Q: A phenylalanine on a loop of the target, a DUF2513 domain-containing protein from Bacillota, meets several side chains of a nanobody binder, whose CDR3 loop lies along a nearby target strand.

The target sequence is: MKLNPDCIRDILLAVEENTGYRKELQISRALPLPEQLQKYDFETVAYHAKQCIMAGLLVKGHPFLRVEIPIADLTPAGHDFLANIRADTNWNRVKQKAKSVGSESLSILIQIASQVITSMLTQLHGF

The starting binder is: QVQLVESGGGLVQPGGRLRLSCAASGFGNSILYMQWYRQSPGTERELVAAIRFRGNRKDYGDSVKGRFTISRDNAKTTVYLEMNSLKPEDTATYYCSALTRPLLYWGRGTQVTVSS

Modelled complex:
């Protein structure tokens, strides 16, 4: 499935809102999606959530029975990435820079997001 | 303001019995399932038993099947775990959890220690 960068950010926001001390999120075909994710179908959310877990942005949760994608929390890396892309202006810049280098892979989005924040004080380097 | 409160843990000899209770409050009618998990030091949480809050569905982990029984009292929004023929390997913190749509909530846990 083609990566949808906006689905990635929406997943991180949904996890941030719906997880905490003794509270976990269960992404399953048999359960309604959280509000932030209802604009996507299950297959899209499942694919992107698995990509986030594999990239080390999400902590695996405890599955209720056969829940496909249990999510316990954001990792420290997940929190850092979300902080870098939370604002639409920063997120739009990150996506534009990813397109200009010919890749919107999750690893590239993470790298560019860190660079955009780091270079805010010294915006002397163009792409 | 949702809350899950486990009780009934303690120290018991091998072959003994305990009954755990988990009272749920603040959920209204949102609970689909309630369940018991356990965790020993240095391990991940293991499913012990689950019960659907409507209907007759019950599920058990293989290690406790035939020894443990899950039940519910819907009027009190409470689930019970009847534990029989307890073994040292049943020593763990036992957690109650409740599944709503799509959130899983956990209690603080109650300690069960099986020791001679």
């Amino acid at each position: 499935m083609k990566l949808n960068p906006d689905c990635i950010r929406d997943i991180l926001l949904a996890v941030e809102e719906n997880t905490g001390y003794r509270k976990e999120l269960q992404i399953s075909r048999a359960l309604p999606l959280p509000e932030q994710l209802q604009k996507y179908d299950f297959e899209t959310v499942a694919y992107h959530a698995k990509q986030c877990i594999m990239a080390g942005l999400l902590v695996k949760g405890h599955p209720f029975l056969r829940v496909e994608i249990p999510i316990a929390d954001l990792t420290p890396a997940g929190h850092d990435f979300l902080a870098n892309i939370r604002a639409d202006t920063n997120w739009n810049r990150v996506k534009q820079k990813a397109k200009s280098v010919g890749s919107e892979s999750l690893s590239i989005l993470i790298q560019i997001a860190s660079q955009v924040i780091t270079s805010m004080l010294t915006q002397l380097h163009g792409f | 303001q949702v809350q899950l409160v486990e009780s009934g843990g303690g120290l018991v000899q091998p072959g003994g019995r305990l009954r755990l209770s988990c009272a749920a409050s603040g959920f209204g009618n949102s609970i689909l399932y309630m369940q018991w998990y356990r965790q020993s030091p240095g391990t991940e949480r293991e499913l012990v038993a689950a019960i659907r809050f409507r209907g007759n569905r019950k599920d058990y982990g293989d290690s406790v099947k035939g020894r443990f029984t899950i039940s519910r009292d819907n009027a009190k929004t409470t689930v019970y775990l009847e534990m029989n023929s307890l073994k040292p390997e049943d020593t763990a913190t036992y957690y109650c959890s409740a599944l709503t749509r799509p959130l899983l909530y956990w209690g603080r846990g109650t300690q069960v220690t099986v020791s001679s």

How should I read the changes?

A: All structures and shifts in binding here are computed, with none measured. Numbering is sequential along each chain, not an antibody scheme, making that phenylalanine F64. Each round alters the binder and is compared with the parent sequence, the best design so far.

Q: Binder L104, in CDR3, has a backbone hydrogen bond to target E24 and rests against Q26 and F64. Does L104->M weaken or strengthen the grip?

A: It strengthens the predicted grip, and M104 enters the parent sequence. The contacts are the same, so they do not explain the gain, though flexible methionine may fit more comfortably.

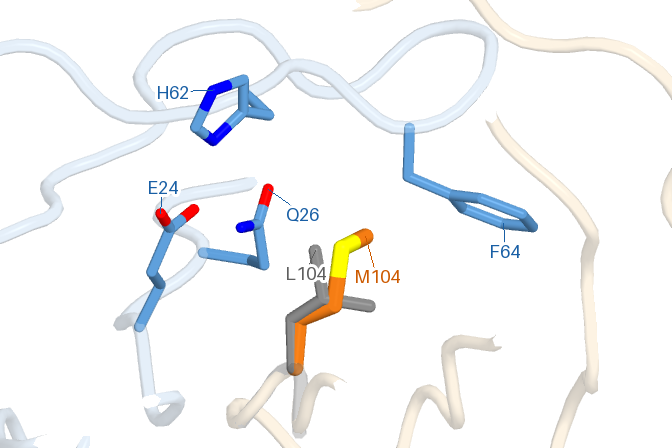
L104->M beside target E24, Q26 and F64, with the old side chain gray, the new one orange and target residues blue. Each close-up shows one of several predicted models, with close polar atoms joined by dashes; the text counts only contacts that most of the models share.

Q: Binder Q35, in CDR1, touches target F64. Is Q35->F favourable or unfavourable?

A: Unfavourable in the prediction, so Q35 stays. F35 touches F64, but binder Y33 no longer does, suggesting that the added ring crowds out its neighbour.

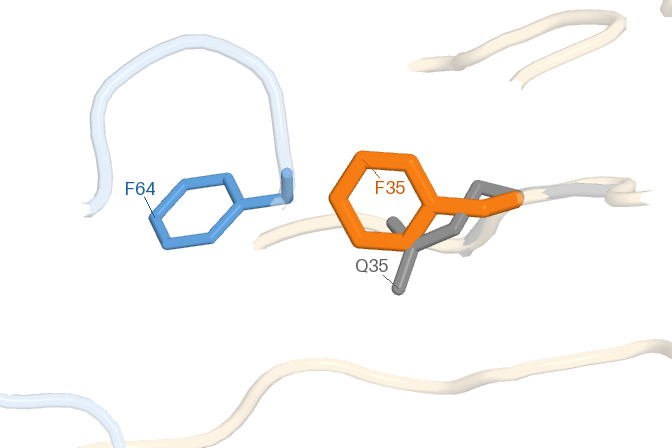
Q35->F beside target F64.

Q: In CDR3, L99 touches target Q26 and F64, and L103 touches target N18 and L25. What does L99->I/L103->G do to the complex?

A: It is predicted to weaken it greatly, and the pair is dropped. No reliable binding position emerges. Glycine removes a side chain and loosens the backbone, which may hurt, but isoleucine could share the blame.

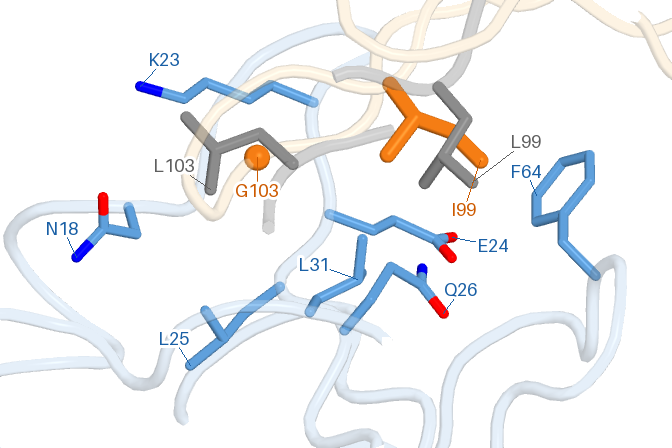
L99->I/L103->G near target N18, L25, Q26 and F64.

Q: M104 bonds to the backbone of target E24 and lies against Q26 and F64. Would M104->Q strengthen the grip?

A: No, the modelled grip weakens, so M104 stays. Glutamine keeps the backbone bond and adds a hydrogen bond to Q26, but loses F64. Nonpolar contact with that ring seems the more valuable.

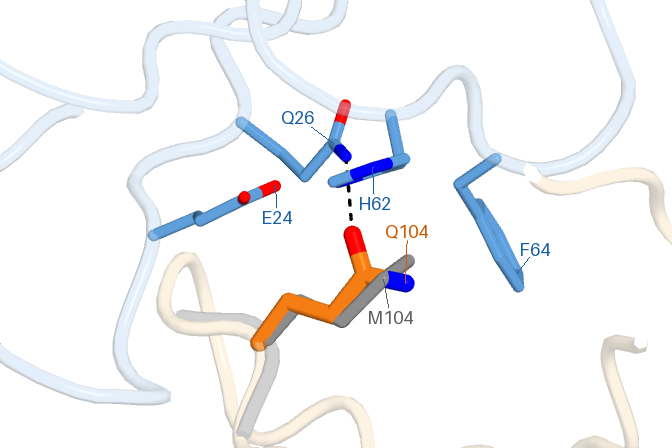
M104->Q beside target E24, Q26 and F64.

Q: L99 touches target Q26 and F64, while CDR3 P102 touches target L25 and L31 and pairs with the Q26 backbone. Does L99->K/P102->T weaken or strengthen binding?

A: Neither; predicted binding is essentially unchanged, and the parent sequence stands. K99 keeps both contacts, perhaps through its hydrocarbon stem. T102 retains only the backbone bond, while binder L32 now reaches target L31, possibly compensating.

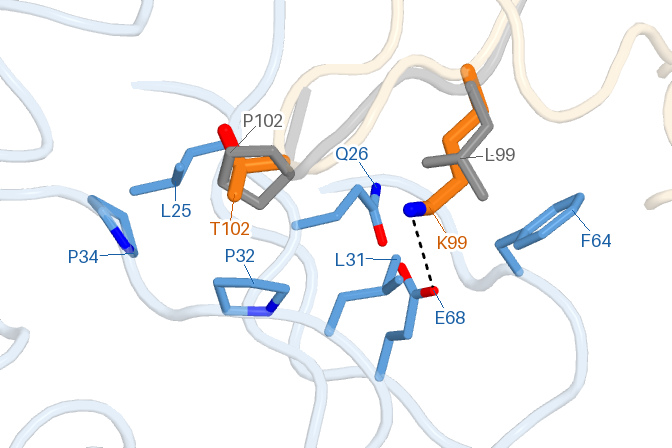
L99->K/P102->T near target L25, Q26, L31 and F64.

Q: Y105, in CDR3, lies against target K23. Is Y105->V favourable or unfavourable?

A: It is computed to be unfavourable, so Y105 stays. Valine loses K23 and only grazes R22. A broad ring probably covers the lysine's long stem in a way that valine cannot.

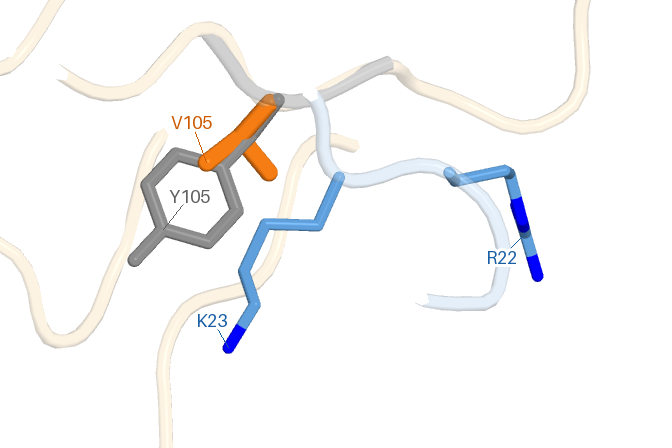
Y105->V beside target R22 and K23.

Q: Binder Y33, in CDR1, touches target F64 and L65. What does Y33->I do to the strength of the complex?

A: It weakens the predicted complex and is discarded. Isoleucine keeps F64 but loses L65. That loss may contribute, or the branched aliphatic shape may sit poorly here.

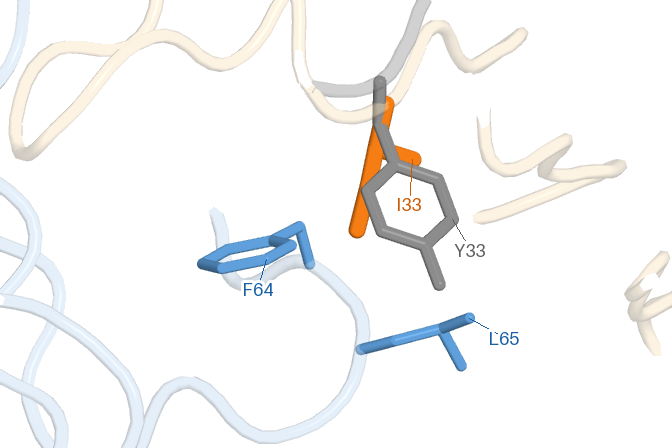
Y33->I beside target F64 and L65.

Q: L103 touches target N18 and L25, and Y105 touches target K23. Would L103->R/Y105->N strengthen the grip?

A: No, the predicted grip is far weaker, and neither change is kept. The binder has no dependable placement. Arginine brings positive charge near K23 and asparagine removes the ring that covered it, so either could be responsible.

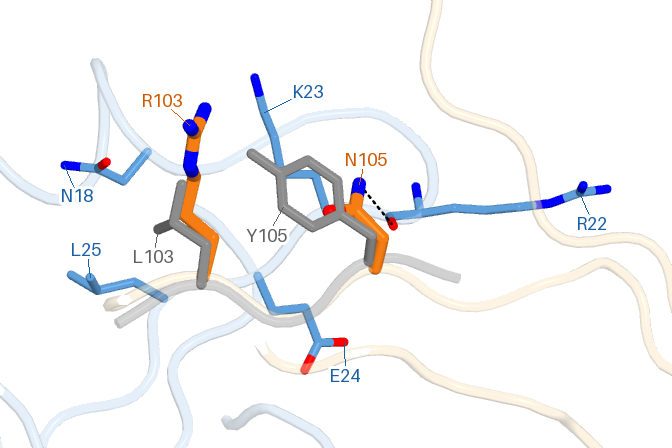
L103->R/Y105->N near target N18, K23 and L25.

Q: Does L103->T alone, replacing the leucine against target N18 and L25, weaken or strengthen binding?

A: It weakens modelled binding, so L103 stays. Threonine touches K23 instead, and binder P102 loses target L31. A smaller, more polar side chain probably supports this stretch of CDR3 less well.

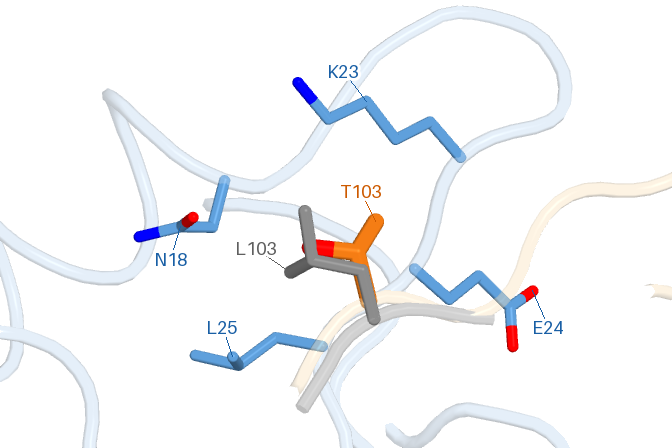
L103->T near target N18, K23 and L25.

Q: P102 touches target L25 and L31 and bonds to the Q26 backbone. Is P102->Y favourable or unfavourable?

A: Favourable by prediction, and Y102 joins the parent sequence. Tyrosine keeps L25 and the backbone bond, trading L31 for target P32, L33 and P34. Its ring likely buries more of this nonpolar loop, and prolines make good partners for aromatic faces.

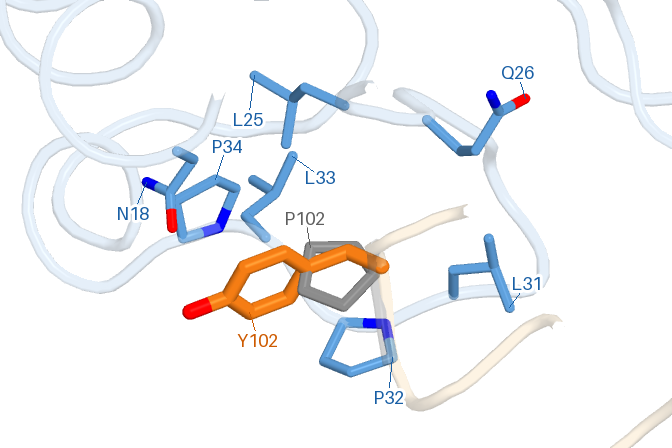
P102->Y beside target L25, P32, L33 and P34.

Q: M104 still pairs with the backbone of target E24 and touches Q26 and F64. What does M104->D do to the complex?

A: It weakens it in the model, so M104 stays. Aspartate keeps those contacts and adds a hydrogen bond to Q26, but places negative charge near E24, and repulsion plausibly outweighs the bond. Binder L99 also gains target Q26, while L103 loses target L25.

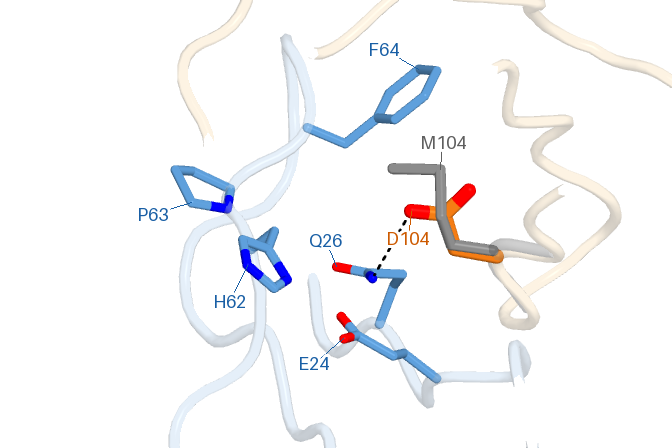
M104->D beside target E24, Q26 and F64.

Q: CDR3 R101 just brushes target L31 and P32. Y102 covers target L25, P32, L33 and P34 and bonds to the Q26 backbone. Would R101->L/Y102->R strengthen the grip?

A: No, the grip is expected to weaken, and the pair is dropped. L101 is just as peripheral, while R102 keeps the backbone bond but loses P32 and L33. Losing the ring is the likelier cause, though the changes are not separated.

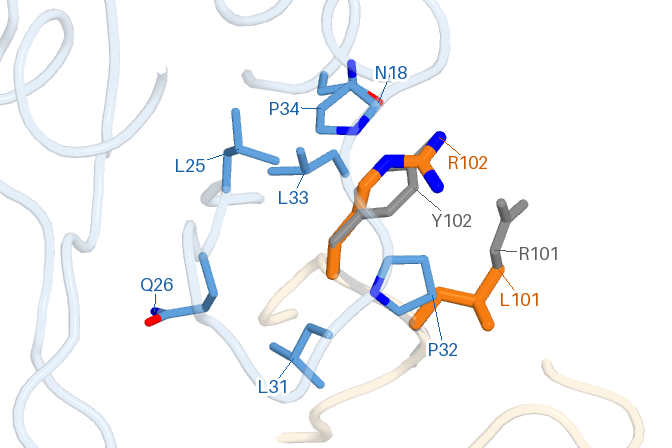
R101->L/Y102->R near target L25, P32, L33 and P34.

Q: Binder Y33 now touches only target F64, and L103 touches target N18 and L25. Does Y33->S/L103->I weaken or strengthen binding?

A: It strengthens predicted binding, and both enter the parent sequence. S33 hardly reaches F64, while I103 keeps N18 and exchanges L25 for K23. Serine may relieve crowding, or isoleucine may suit the strand-like backbone while staying nonpolar; neither can be credited alone.

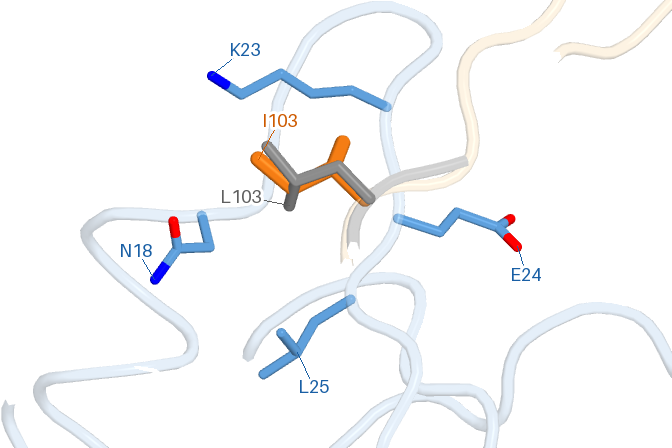
L103->I near target N18, K23 and L25.

Q: S33 skims target F64. Y102 touches target N18, L25, P32, L33 and P34 and bonds to the Q26 backbone. Is S33->N/Y102->F favourable or unfavourable?

A: Neither; it looks neutral in the prediction, so the parent sequence stands. N33 makes no lasting contact, and F102 keeps all of tyrosine's. This suggests that the ring matters more than its hydroxyl.

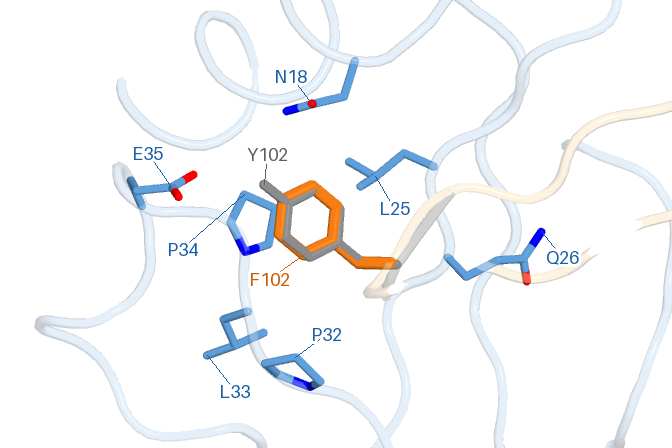
Y102->F near target N18, L25, P32, L33 and P34.

Q: Y102 has those same contacts, and I103 touches target N18 and K23. What does Y102->H/I103->M do to the complex?

A: The computed complex is much weaker, and both are rejected. H102 gains a hydrogen bond to N18 but loses P32 and L33, while M103 keeps isoleucine's partners. The smaller, more polar ring probably covers the loop poorly, although methionine may add to the cost.

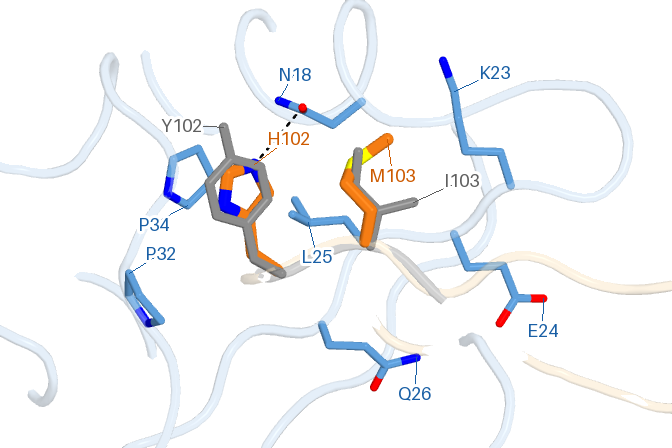
Y102->H/I103->M near target N18, K23, P32 and P34.

Q: S33 makes only glancing contact with target F64. Would S33->L strengthen the grip?

A: No, it weakens the predicted grip, so S33 stays. Leucine does settle against F64, so the contacts do not explain the loss. Together with the isoleucine result, it suggests that aliphatic bulk fits badly here.

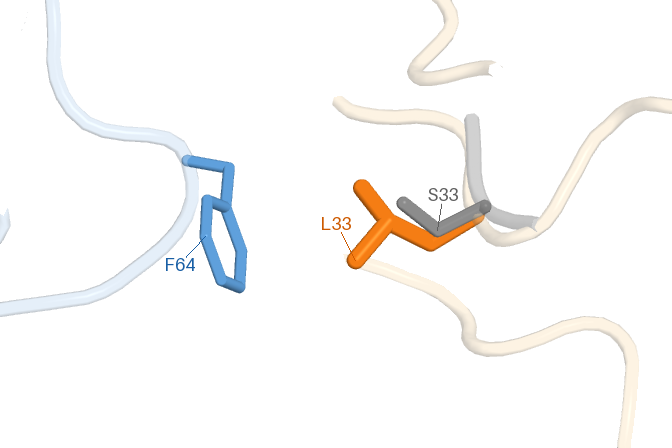
S33->L beside target F64.

Q: G28, in CDR1, has no consistent target contact. M104 bonds to the backbone of target E24 and touches Q26 and F64. Does G28->T/M104->A weaken or strengthen binding?

A: It strengthens modelled binding, and both join the parent sequence. T28 stays off the target, and A104 keeps methionine's partners. In the binder framework, Y37 gains F64 and moves its hydrogen bond from the backbone of target P63 to that of L65, while E44 reaches P63. Alanine may let the surfaces settle closer, but threonine could also help by steadying CDR1.

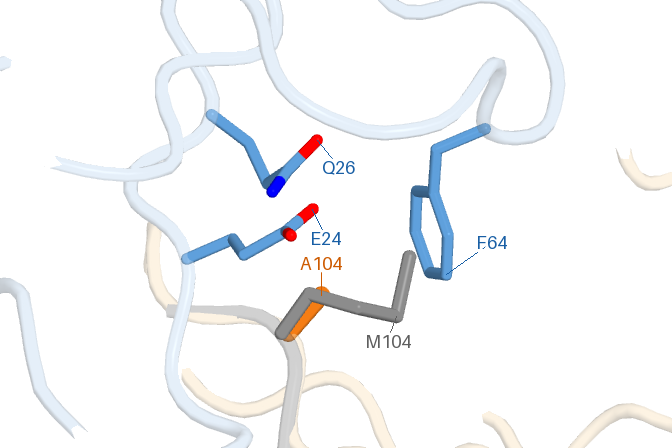
M104->A beside target E24, Q26 and F64.

Q: S97, at the base of CDR3, lightly touches target F64. Is S97->E favourable or unfavourable?

A: Strongly unfavourable in the prediction, so S97 stays. Glutamate presses against F64, and binder W106 loses target H62 and F64 while gaining K23. Binder E44 loses target P63, and L99 gains target Q26. A larger, charged group beside the ring probably disturbs the surrounding fit.

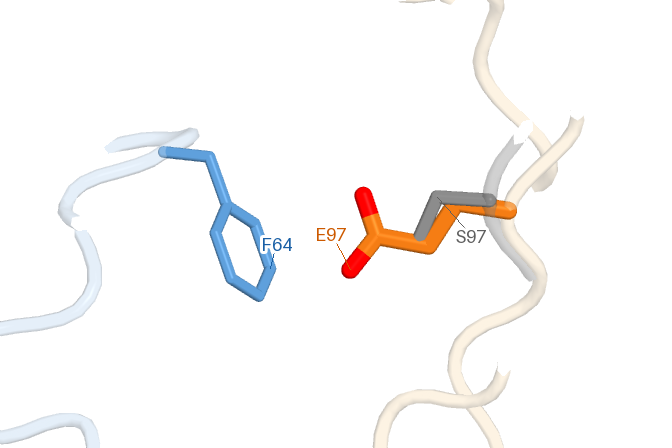
S97->E beside target F64.

Q: Which design is best overall?

A: The one carrying G28->T/Y33->S/P102->Y/L103->I/L104->A. It is predicted to bind far better than the start, with a confidently modelled interface.

Its sequence is: QVQLVESGGGLVQPGGRLRLSCAASGFTNSILSMQWYRQSPGTERELVAAIRFRGNRKDYGDSVKGRFTISRDNAKTTVYLEMNSLKPEDTATYYCSALTRYIAYWGRGTQVTVSS

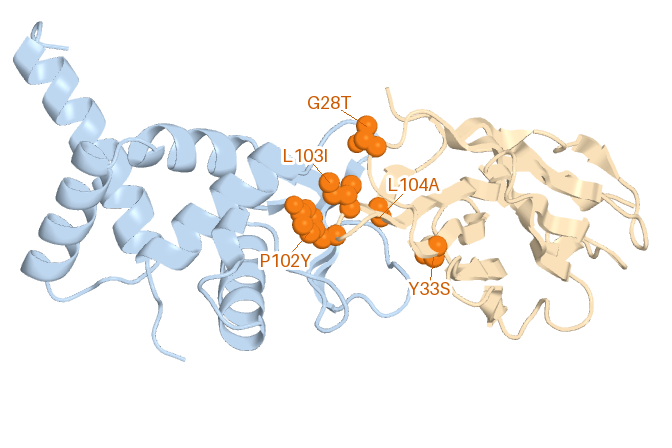
The final complex, with the target pale blue, the binder pale orange and side chains that differ from the start as orange spheres.

Q: What does this target want from a binder?

A: The predictions favour a binder whose backbone at 102, 104 and 106 pairs with target Q26, E24 and R22. Along that stretch they favour tyrosine, or probably phenylalanine, at 102 over the target's L25 and P32 to P34; isoleucine or leucine at 103; a nonpolar residue at 104, where alanine suffices; and tyrosine at 105 against target K23.

In the best model, binder Q35, Y37, L99, A104 and W106 surround target F64, with framework E44, R45 and L47 meeting the same loop. Serine suits the nearby positions 33 and 97, and more contact with F64 is not automatically better.

The predictions argue against a ring at 35, aliphatic bulk at 33, glutamate at 97, a short or polar residue at 103 and valine at 105. They also disfavour polar replacements at 104, even ones that add a hydrogen bond, and, less certainly because the changes come in pairs, arginine or histidine at 102.